Changing an antibody against a FeoA-like protein

The target is a bacterial ferrous iron transporter FeoA-like domain-containing protein, with this sequence: MNLLEAEEGKEYIVKEILTDDEELNAFLFSLGCYSGEPITVISHLKGGCVVSIKDGRYNMDTDLAKAISI

The starting binder is an antibody Fv, numbered sequentially along its heavy (H:) and light (L:) chains, while target residues take no prefix: VH: QVELVQSGAEVKKPGESLKISCKGSGYSLTSSYIGWVRQAPGKGLEWMGEINIKHGDTEYSPSFQGQVTISADKSISTAYLQWSSLKASDTAMYYCARVFPLLRLFDYWGQGTLVTVSS VL: DIALTQPASVSGSPGQSITISCTGTSSVLGNWNSLSWYQQHPGKAPKLMIYEVSKRPSGVSNRFSGSKSGNTASLTISGLQAEDEADYYCSSSDENNWIIVFGGGTKLTVL

The predicted pose of the binder on its target:
Amino acid sequence: MNLLEAEEGKEYIVKEILTDDEELNAFLFSLGCYSGEPITVISHLKGGCVVSIKDGRYNMDTDLAKAISI
Amino acid sequence: QVELVQSGAEVKKPGESLKISCKGSGYSLTSSYIGWVRQAPGKGLEWMGEINIKHGDTEYSPSFQGQVTISADKSISTAYLQWSSLKASDTAMYYCARVFPLLRLFDYWGQGTLVTVSS
Amino acid sequence: DIALTQPASVSGSPGQSITISCTGTSSVLGNWNSLSWYQQHPGKAPKLMIYEVSKRPSGVSNRFSGSKSGNTASLTISGLQAEDEADYYCSSSDENNWIIVFGGGTKLTVL
Repeated sequence: MNLLEAEEGKEYIVKEILTDDEELNAFLFSLGCYSGEPITVISHLKGGCVVSIKDGRYNMDTDLAKAISI
Repeated sequence: QVELVQSGAEVKKPGESLKISCKGSGYSLTSSYIGWVRQAPGKGLEWMGEINIKHGDTEYSPSFQGQVTISADKSISTAYLQWSSLKASDTAMYYCARVFPLLRLFDYWGQGTLVTVSS
Repeated sequence: DIALTQPASVSGSPGQSITISCTGTSSVLGNWNSLSWYQQHPGKAPKLMIYEVSKRPSGVSNRFSGSKSGNTASLTISGLQAEDEADYYCSSSDENNWIIVFGGGTKLTVL
């Protein structure tokens, strides 16, 4: 299951990040988005979703949301 | 290094069509959103919309929906901005820029394409 | 509606600090981390100066700093220099839709 399929407002635990993009993965890690960390989808939008990571809110596009296993 | 190279300046008449280009290099296709930003002479920046070059999925600003077409050819890493019928009010500088995921910001910009539409 | 409001102009003398404000709604500035600032010299493409409210990209002087309080973000330039004379734009995304918004821009004059 991935973030694009997540229920709004429900906290999930990241299982893995399924991308080859080292720059993006390092940035996600710096936010606290990596295996074992909590993540919540605040809302689903046309182009992706708004997520909550460690009290910050971020836009996450459809491709990235699909790459985050929960 | 990320680089965005735009097509050259254009001088057109009202009613003519136009397609300008933005060729990208040096970044991953996973984060391959290219945005288009308009700047009318002496005016501020306006987000027009964006495209995922990999999938061809587009988003448009409400102000520009139906006014332009954004497209891409992923085989040559190129995004396009297109008018079917130019108006004098389309006279502006047009920038393309990479949209960074998560933050929805423009970390790399093309040099701009000046479009002049006059009788 | 969805807007970011900046003063039309600010001015300062060399060596001073100046602050440019950017005010929006809570859906654009409230709980968001997507606020960025761009510098644009005449005839040039904009350059990213600040991202995530207060972070500087590599190569951007530490004279540039950003902050946010409530629905108002601020760009502060300390030790003002002649080359800082430019237009400055804030930008953010809207929490409720997939759009990007620019502020109207602020012309900084160094006197």

Every structure and every shift in binding described here is a computed prediction, unconfirmed by measurement.

Is predicted binding to the target diminished in the H:L102K mutant? Yes, greatly. In the starting design, this CDR-H3 leucine nestles among the target's F27, L28, Y58, M60 and L64, and its backbone hydrogen bonds to that of N59. The lysine mutant cannot be placed reliably on the target, so its contacts are unknown, but a charge is probably costly in such greasy surroundings. The starting design remains the incumbent, the best design so far.

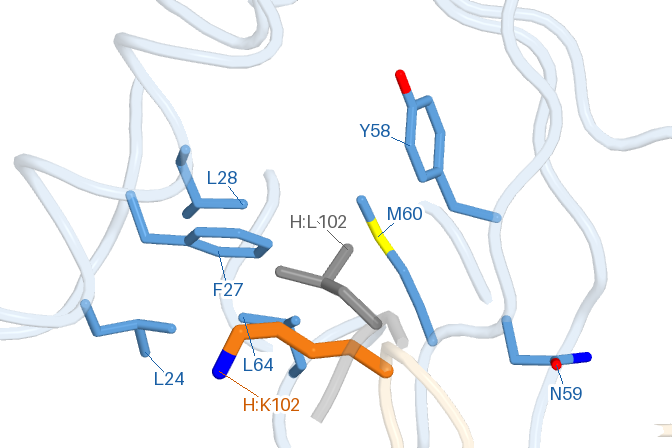
H:L102K with the old side chain in gray, the new one in orange, and target residues including F27, L28, Y58, M60 and L64 in blue. Throughout, dashed lines are the polar contacts of just the one model drawn; some don't hold up in repeat predictions, and the text doesn't count them.

How does H:P101I alter the predicted interaction between binder and target? It enhances it. Both proline and isoleucine at this CDR-H3 position only graze N59 and D61, and the differences appear elsewhere. H:Y33 gains a hydrogen bond to D61 and L:W98 gains one to the backbone of K46, while the bonds from H:N52 to D63 and L:S93 to N59 disappear, along with the contact between H:L102 and Y58. Removing proline's rigid ring may let the loop settle differently. This mutant becomes the incumbent.

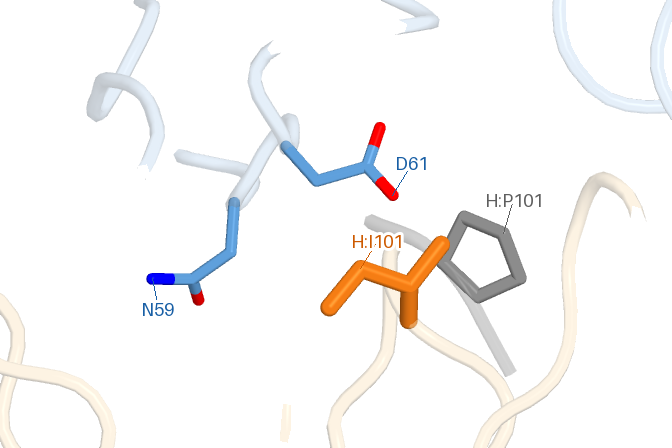
H:P101I beside the target's N59 and D61.

Where does L:N96F stand relative to the incumbent in predicted binding? About level. The CDR-L3 asparagine brushes L45, and the much larger phenylalanine manages only glancing contact with S43 and L45. A hydrophobic ring generally pays off when it is buried, and this one seems to find little cover. The change is not kept.

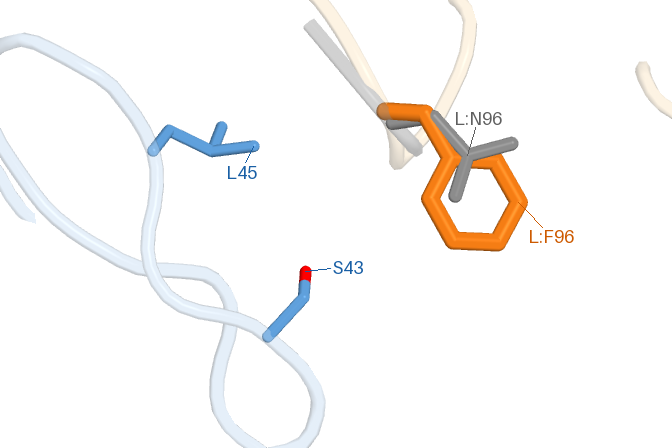
L:N96F near the target's S43 and L45.

Is binding expected to weaken with H:S31V/H:R104T? Yes, it is. In CDR-H1, valine keeps serine's contact with L24 but has no hydroxyl to bond with D21. In CDR-H3, threonine hydrogen bonds to N59, where arginine rested against it. CDR-L1 also trades contacts: L:W32 settles against V50, R57 and N59, while L:N33 lets go of G56, R57 and Y58. Either change could be responsible for the setback, and both are dropped.

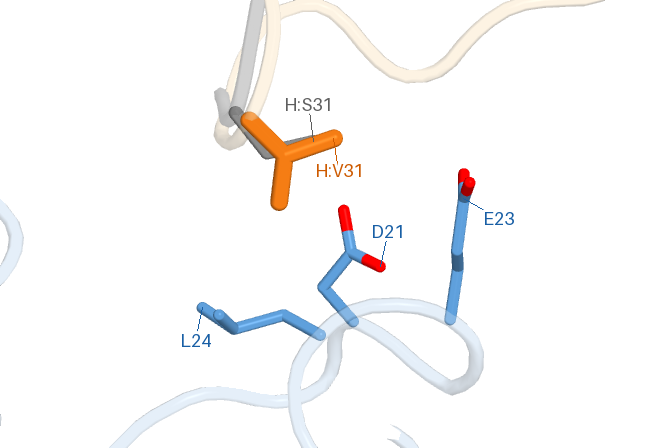
H:S31V with the target's D21, E23 and L24.

What does L:N31D/L:E95W do to the modelled interaction? It leaves its strength about the same. Tryptophan in CDR-L3 gives up glutamate's salt bridge with R57 and lies against V50, Y58 and N59. Meanwhile, the new aspartate in CDR-L1 forms its own salt bridge with R57, which asparagine hardly reached. Gains and losses may cancel, though the pair does not reveal what each change is worth. The incumbent stays.

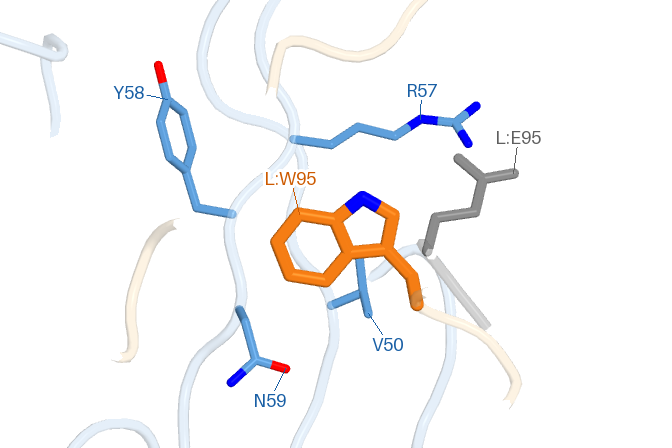
L:E95W beside the target's V50, R57, Y58 and N59.

How does H:R104L/L:W98R compare with the incumbent in computed binding? It comes out ahead. Leucine in CDR-H3 leans on N59, as arginine did. In CDR-L3, the new arginine keeps tryptophan's contact with N59 and its hydrogen bond to the K46 backbone, gives up G47 and D61, and adds a contact with L45 and a hydrogen bond to N59. The backbone of H:I101 also bonds to N59, while L:N33 loses touch with Y58. Richer hydrogen bonding around N59 is a plausible cause, but neither change can take the credit alone. Both are carried forward.

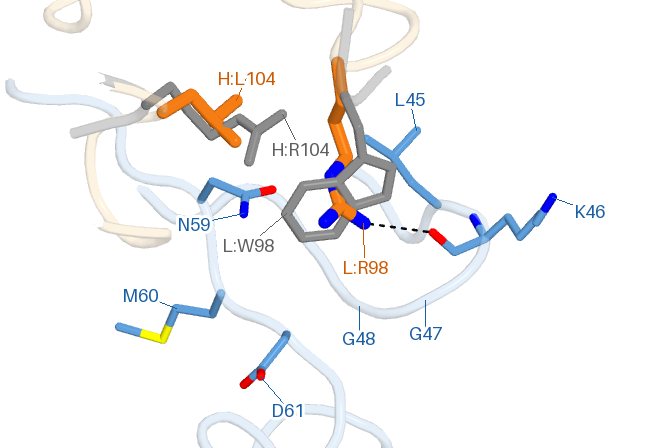
H:R104L/L:W98R among target residues including L45, K46, N59 and D61.

Does L:N96F diminish predicted binding on this new incumbent? No, binding is essentially unchanged. Asparagine again skims L45, and phenylalanine skims S43 and L45. The nearby arginine at L:98 apparently creates no better home for the ring, and the change is set aside.

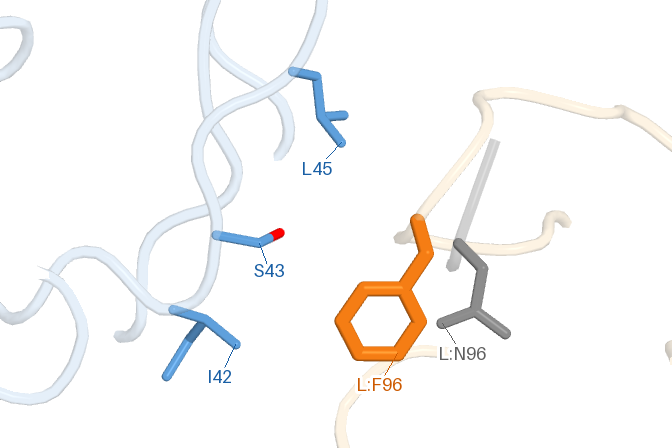
L:N96F with the target's I42, S43 and L45.

How does L:E95L alter the computed interaction? It strengthens it. The CDR-L3 glutamate lies along R57 and forms a salt bridge with it. Leucine loses the charge pairing but stays against R57 and also reaches V50 and Y58, while over in CDR-H1, H:L29 picks up L24. Exposed salt bridges compete with water, so covering this partly nonpolar patch may be worth more. Fit could matter too, since tryptophan brought no gain here, although it came with a second change and on an earlier incumbent. The leucine is kept.

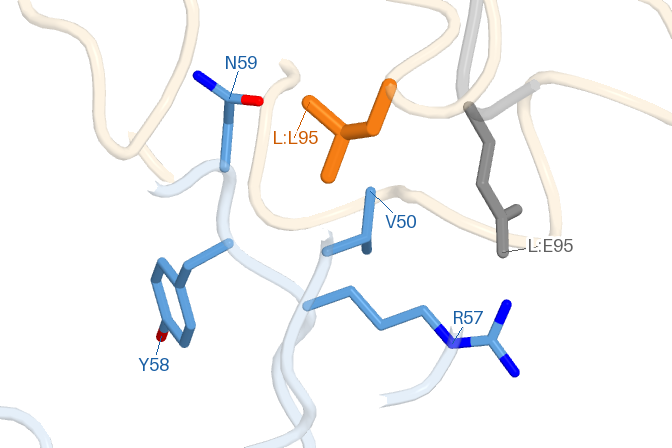
L:E95L beside the target's V50, R57, Y58 and N59.

Where do the predictions place H:Y33R/H:N52Y relative to the incumbent? Behind it. The CDR-H1 tyrosine both rests on D61 and hydrogen bonds to it, whereas arginine scarcely reaches that aspartate despite its complementary charge. In CDR-H2, the new tyrosine does more than asparagine, touching D61 and D63 and bonding to D63, and L:R98 adds a bond to the G47 backbone. Losing the ring at H:33 may outweigh these gains, but the two changes are not separated. Neither is kept.

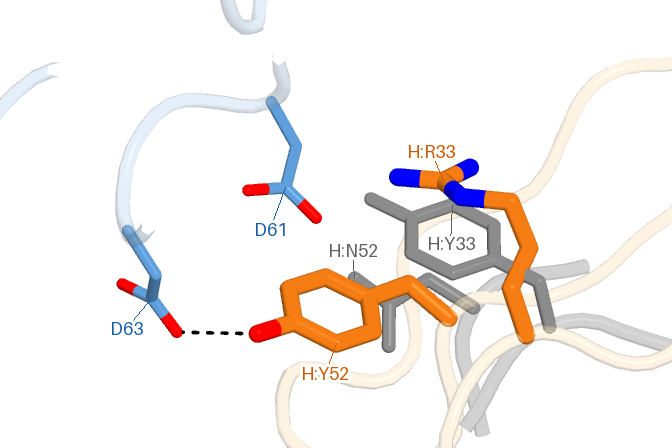
H:Y33R/H:N52Y with the target's D61 and D63.

Is modelled binding diminished in the H:L29S mutant? No, it holds about steady. The CDR-H1 leucine touches L24, and serine makes no lasting contact with the target. That suggests the L24 contact contributes little, even though it joins two hydrophobic side chains. The incumbent keeps its leucine.

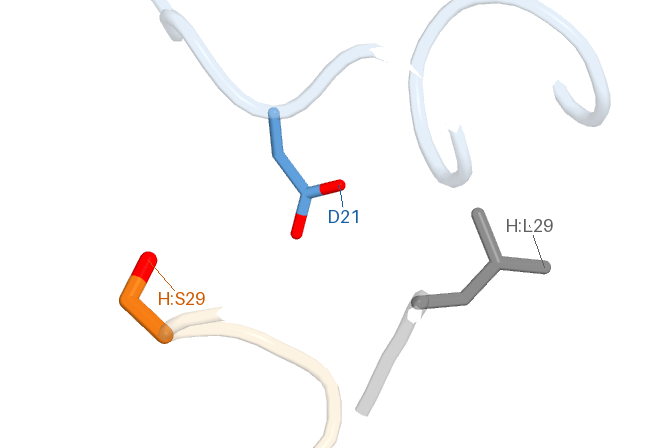
H:L29S near the target's D21, with the old binder overlaid on the new pose.

What effect does H:F100Y have on the predicted interaction? It weakens it. Both rings at this CDR-H3 position sit against F27, so the contacts do not explain the difference. One possibility is that tyrosine's hydroxyl loses access to water without finding a partner in return. Phenylalanine stays.

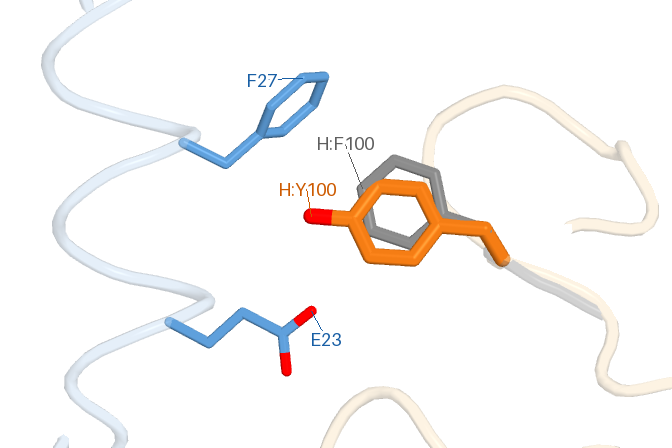
H:F100Y beside the target's E23 and F27.

Where does H:L102V stand against the incumbent in expected binding? Roughly level. The shorter valine retains F27, Y58 and the backbone hydrogen bond with N59, but no longer reaches L28, M60 or L64. Contact with L24 passes from H:L29 to H:F100. Taken with the lysine mutant, this suggests that nonpolar character matters more at this CDR-H3 position than filling the whole space. The incumbent is unchanged.

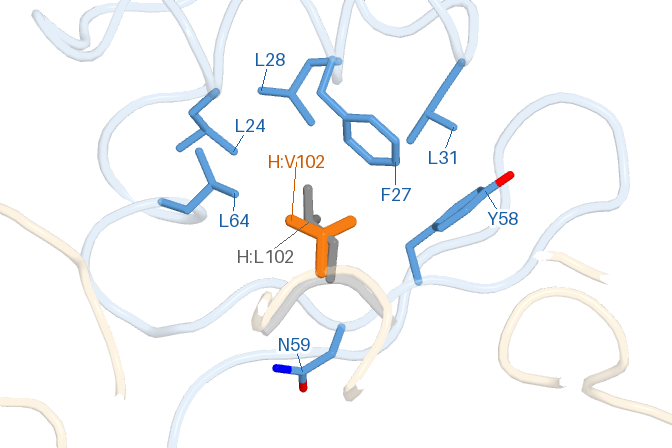
H:L102V among target residues including F27, L28, Y58, N59 and L64.

Is computed binding reduced by L:N31S/L:L95K? Yes, it is reduced. Serine in CDR-L1 loses only a faint touch on R57. In CDR-L3, leucine's close fit against V50, R57 and Y58 gives way to a lysine that just brushes L45, V50 and R57. Elsewhere, L:R98 gains a bond to the G47 backbone and H:L29 leaves L24. Lost packing and a positive charge near R57 could explain the result, though a role for the serine cannot be excluded. Both changes are discarded.

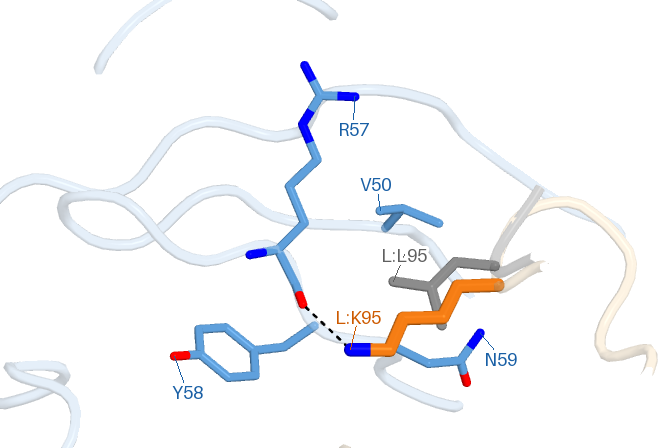
L:L95K with the target's V50, R57, Y58 and N59.

How does H:S28Y/L:Y51L alter the modelled interaction? It makes little difference. Tyrosine in CDR-H1 rests on D21, where serine only grazed D21 and E23. Leucine in the light-chain framework meets F27 more fully than the old tyrosine, and H:L29 loses L24. These new contacts seem to add little on balance, so the incumbent stands.

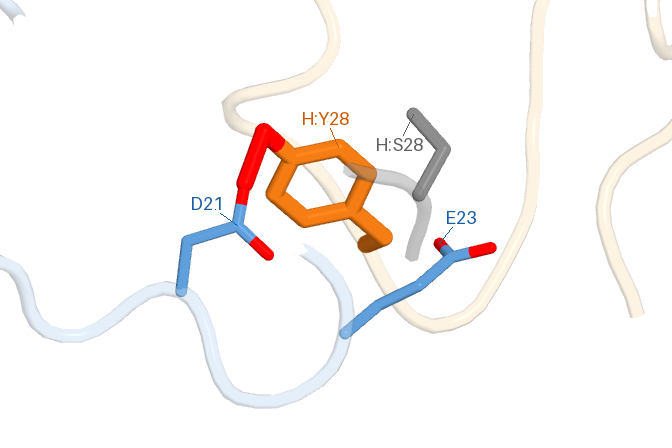
H:S28Y near the target's D21 and E23, with the old binder overlaid on the new pose.

How does H:L104H compare with the incumbent in predicted binding? It falls behind. The CDR-H3 leucine lies against N59, while histidine finds no stable contact. H:I101 now presses on N59, but H:Y33 loses its hydrogen bond to D61 and H:L29 loses L24. The flat, more polar ring may fit poorly and unsettle its neighbors. Leucine is retained.

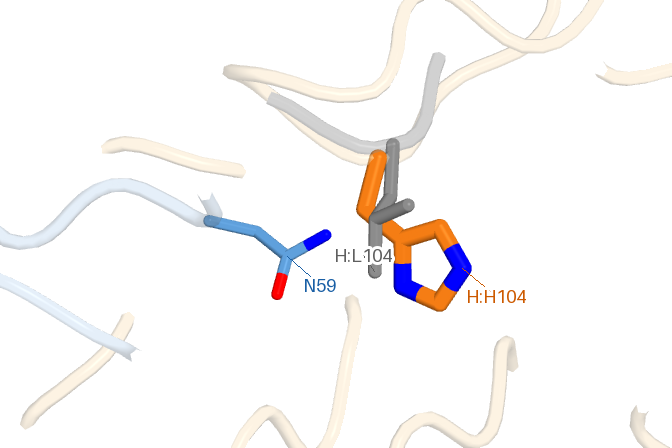
H:L104H beside the target's N59.

Is binding predicted to diminish with H:Y33W? No, it stays about the same. Like the CDR-H1 tyrosine, tryptophan both rests on D61 and hydrogen bonds to it. L:R98 adds bonds to the backbones of G47 and M60, and H:L29 leaves L24. Either aromatic hydrogen bond donor seems able to do this job, and the incumbent keeps tyrosine.

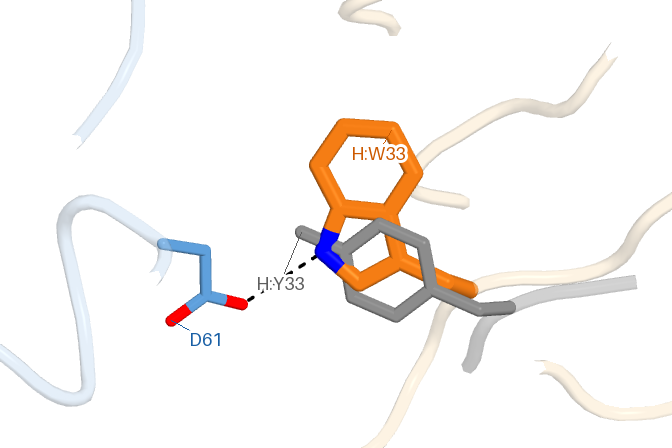
H:Y33W beside the target's D61.

What does H:I101P do to the computed interaction? It weakens it sharply. Isoleucine touches D61 and makes a backbone hydrogen bond to N59, whereas the restored proline lies against L24. The bond from H:Y33 to D61 goes, as do the contacts of H:L29 with L24 and L:N33 with G56. H:K54 gains packing against D63, L:R98 gains packing against N59, and the L:L95 backbone bonds to N59, evidently without making up the loss. Proline restricts backbone angles and has no amide hydrogen, so it probably holds CDR-H3 in a less suitable shape. Isoleucine stays.

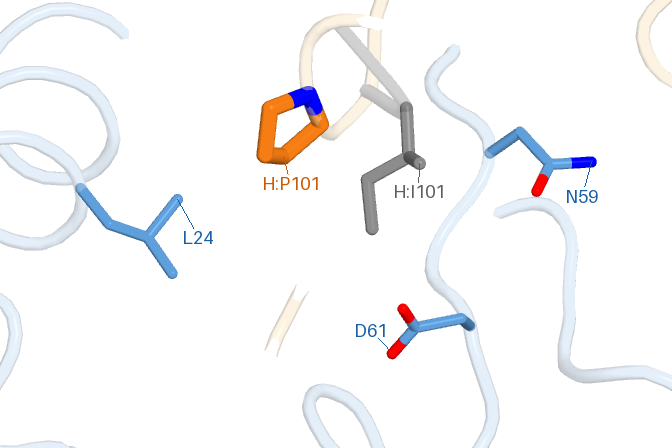
H:I101P with the target's L24, N59 and D61.

Where does L:N33G stand relative to the incumbent in modelled binding? About level. The CDR-L1 asparagine touches G56 and R57 and hydrogen bonds to the R57 backbone, while glycine keeps no steady hold on the target. The contacts do not explain why this costs so little, though a hydrogen bond that merely replaces one to water can be worth almost nothing. The change is not adopted.

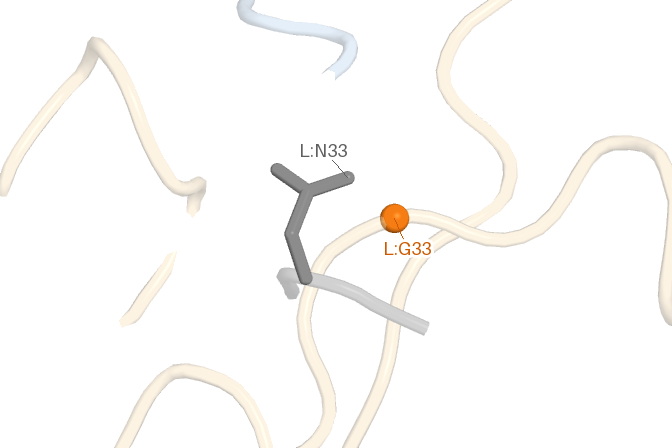
L:N33G with the old binder overlaid on the new pose and no target residue near enough to draw.

The best design overall carries H:P101I/H:R104L/L:E95L/L:W98R. It is predicted to bind far better than the starting antibody, and its interface is modelled with confidence. Its sequence is: VH: QVELVQSGAEVKKPGESLKISCKGSGYSLTSSYIGWVRQAPGKGLEWMGEINIKHGDTEYSPSFQGQVTISADKSISTAYLQWSSLKASDTAMYYCARVFILLLLFDYWGQGTLVTVSS VL: DIALTQPASVSGSPGQSITISCTGTSSVLGNWNSLSWYQQHPGKAPKLMIYEVSKRPSGVSNRFSGSKSGNTASLTISGLQAEDEADYYCSSSDLNNRIIVFGGGTKLTVL

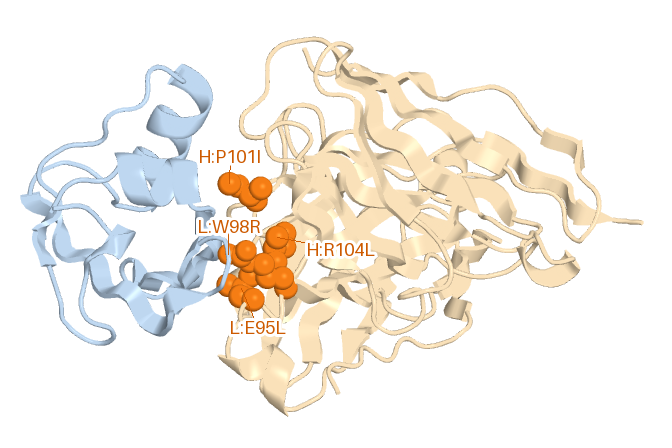
The whole final complex, with the target in pale blue, the binder in pale orange and the side chains of H:P101I/H:R104L/L:E95L/L:W98R as orange spheres.

Taken together, the predictions favor a nonpolar CDR-H3 at the heart of the interface. H:102 faces F27, L28, Y58, M60 and L64 and accepts leucine or valine, with its backbone bonded to N59. Around it, they prefer phenylalanine at H:100 against F27, isoleucine at H:101, and leucine at H:104 against N59. On the light chain, leucine at L:95 covering V50, R57 and Y58 does better than a salt bridge to R57.

Beside that packing, the predictions favor well-placed hydrogen bond donors. Tyrosine or tryptophan at H:33 suits D61, and arginine at L:98 reaches N59 and the K46 backbone, although its benefit is seen only together with H:R104L. H:K54 and H:H55 engage D63 but remain untested, while H:29, L:33 and L:96 tolerate the changes tried without any gain.

For predicted binding, the clearest things to avoid are lysine at H:102 and proline at H:101, followed by tyrosine at H:100 and histidine at H:104. Positive charges at H:33 and L:95 also look unpromising, though that evidence comes only from paired changes.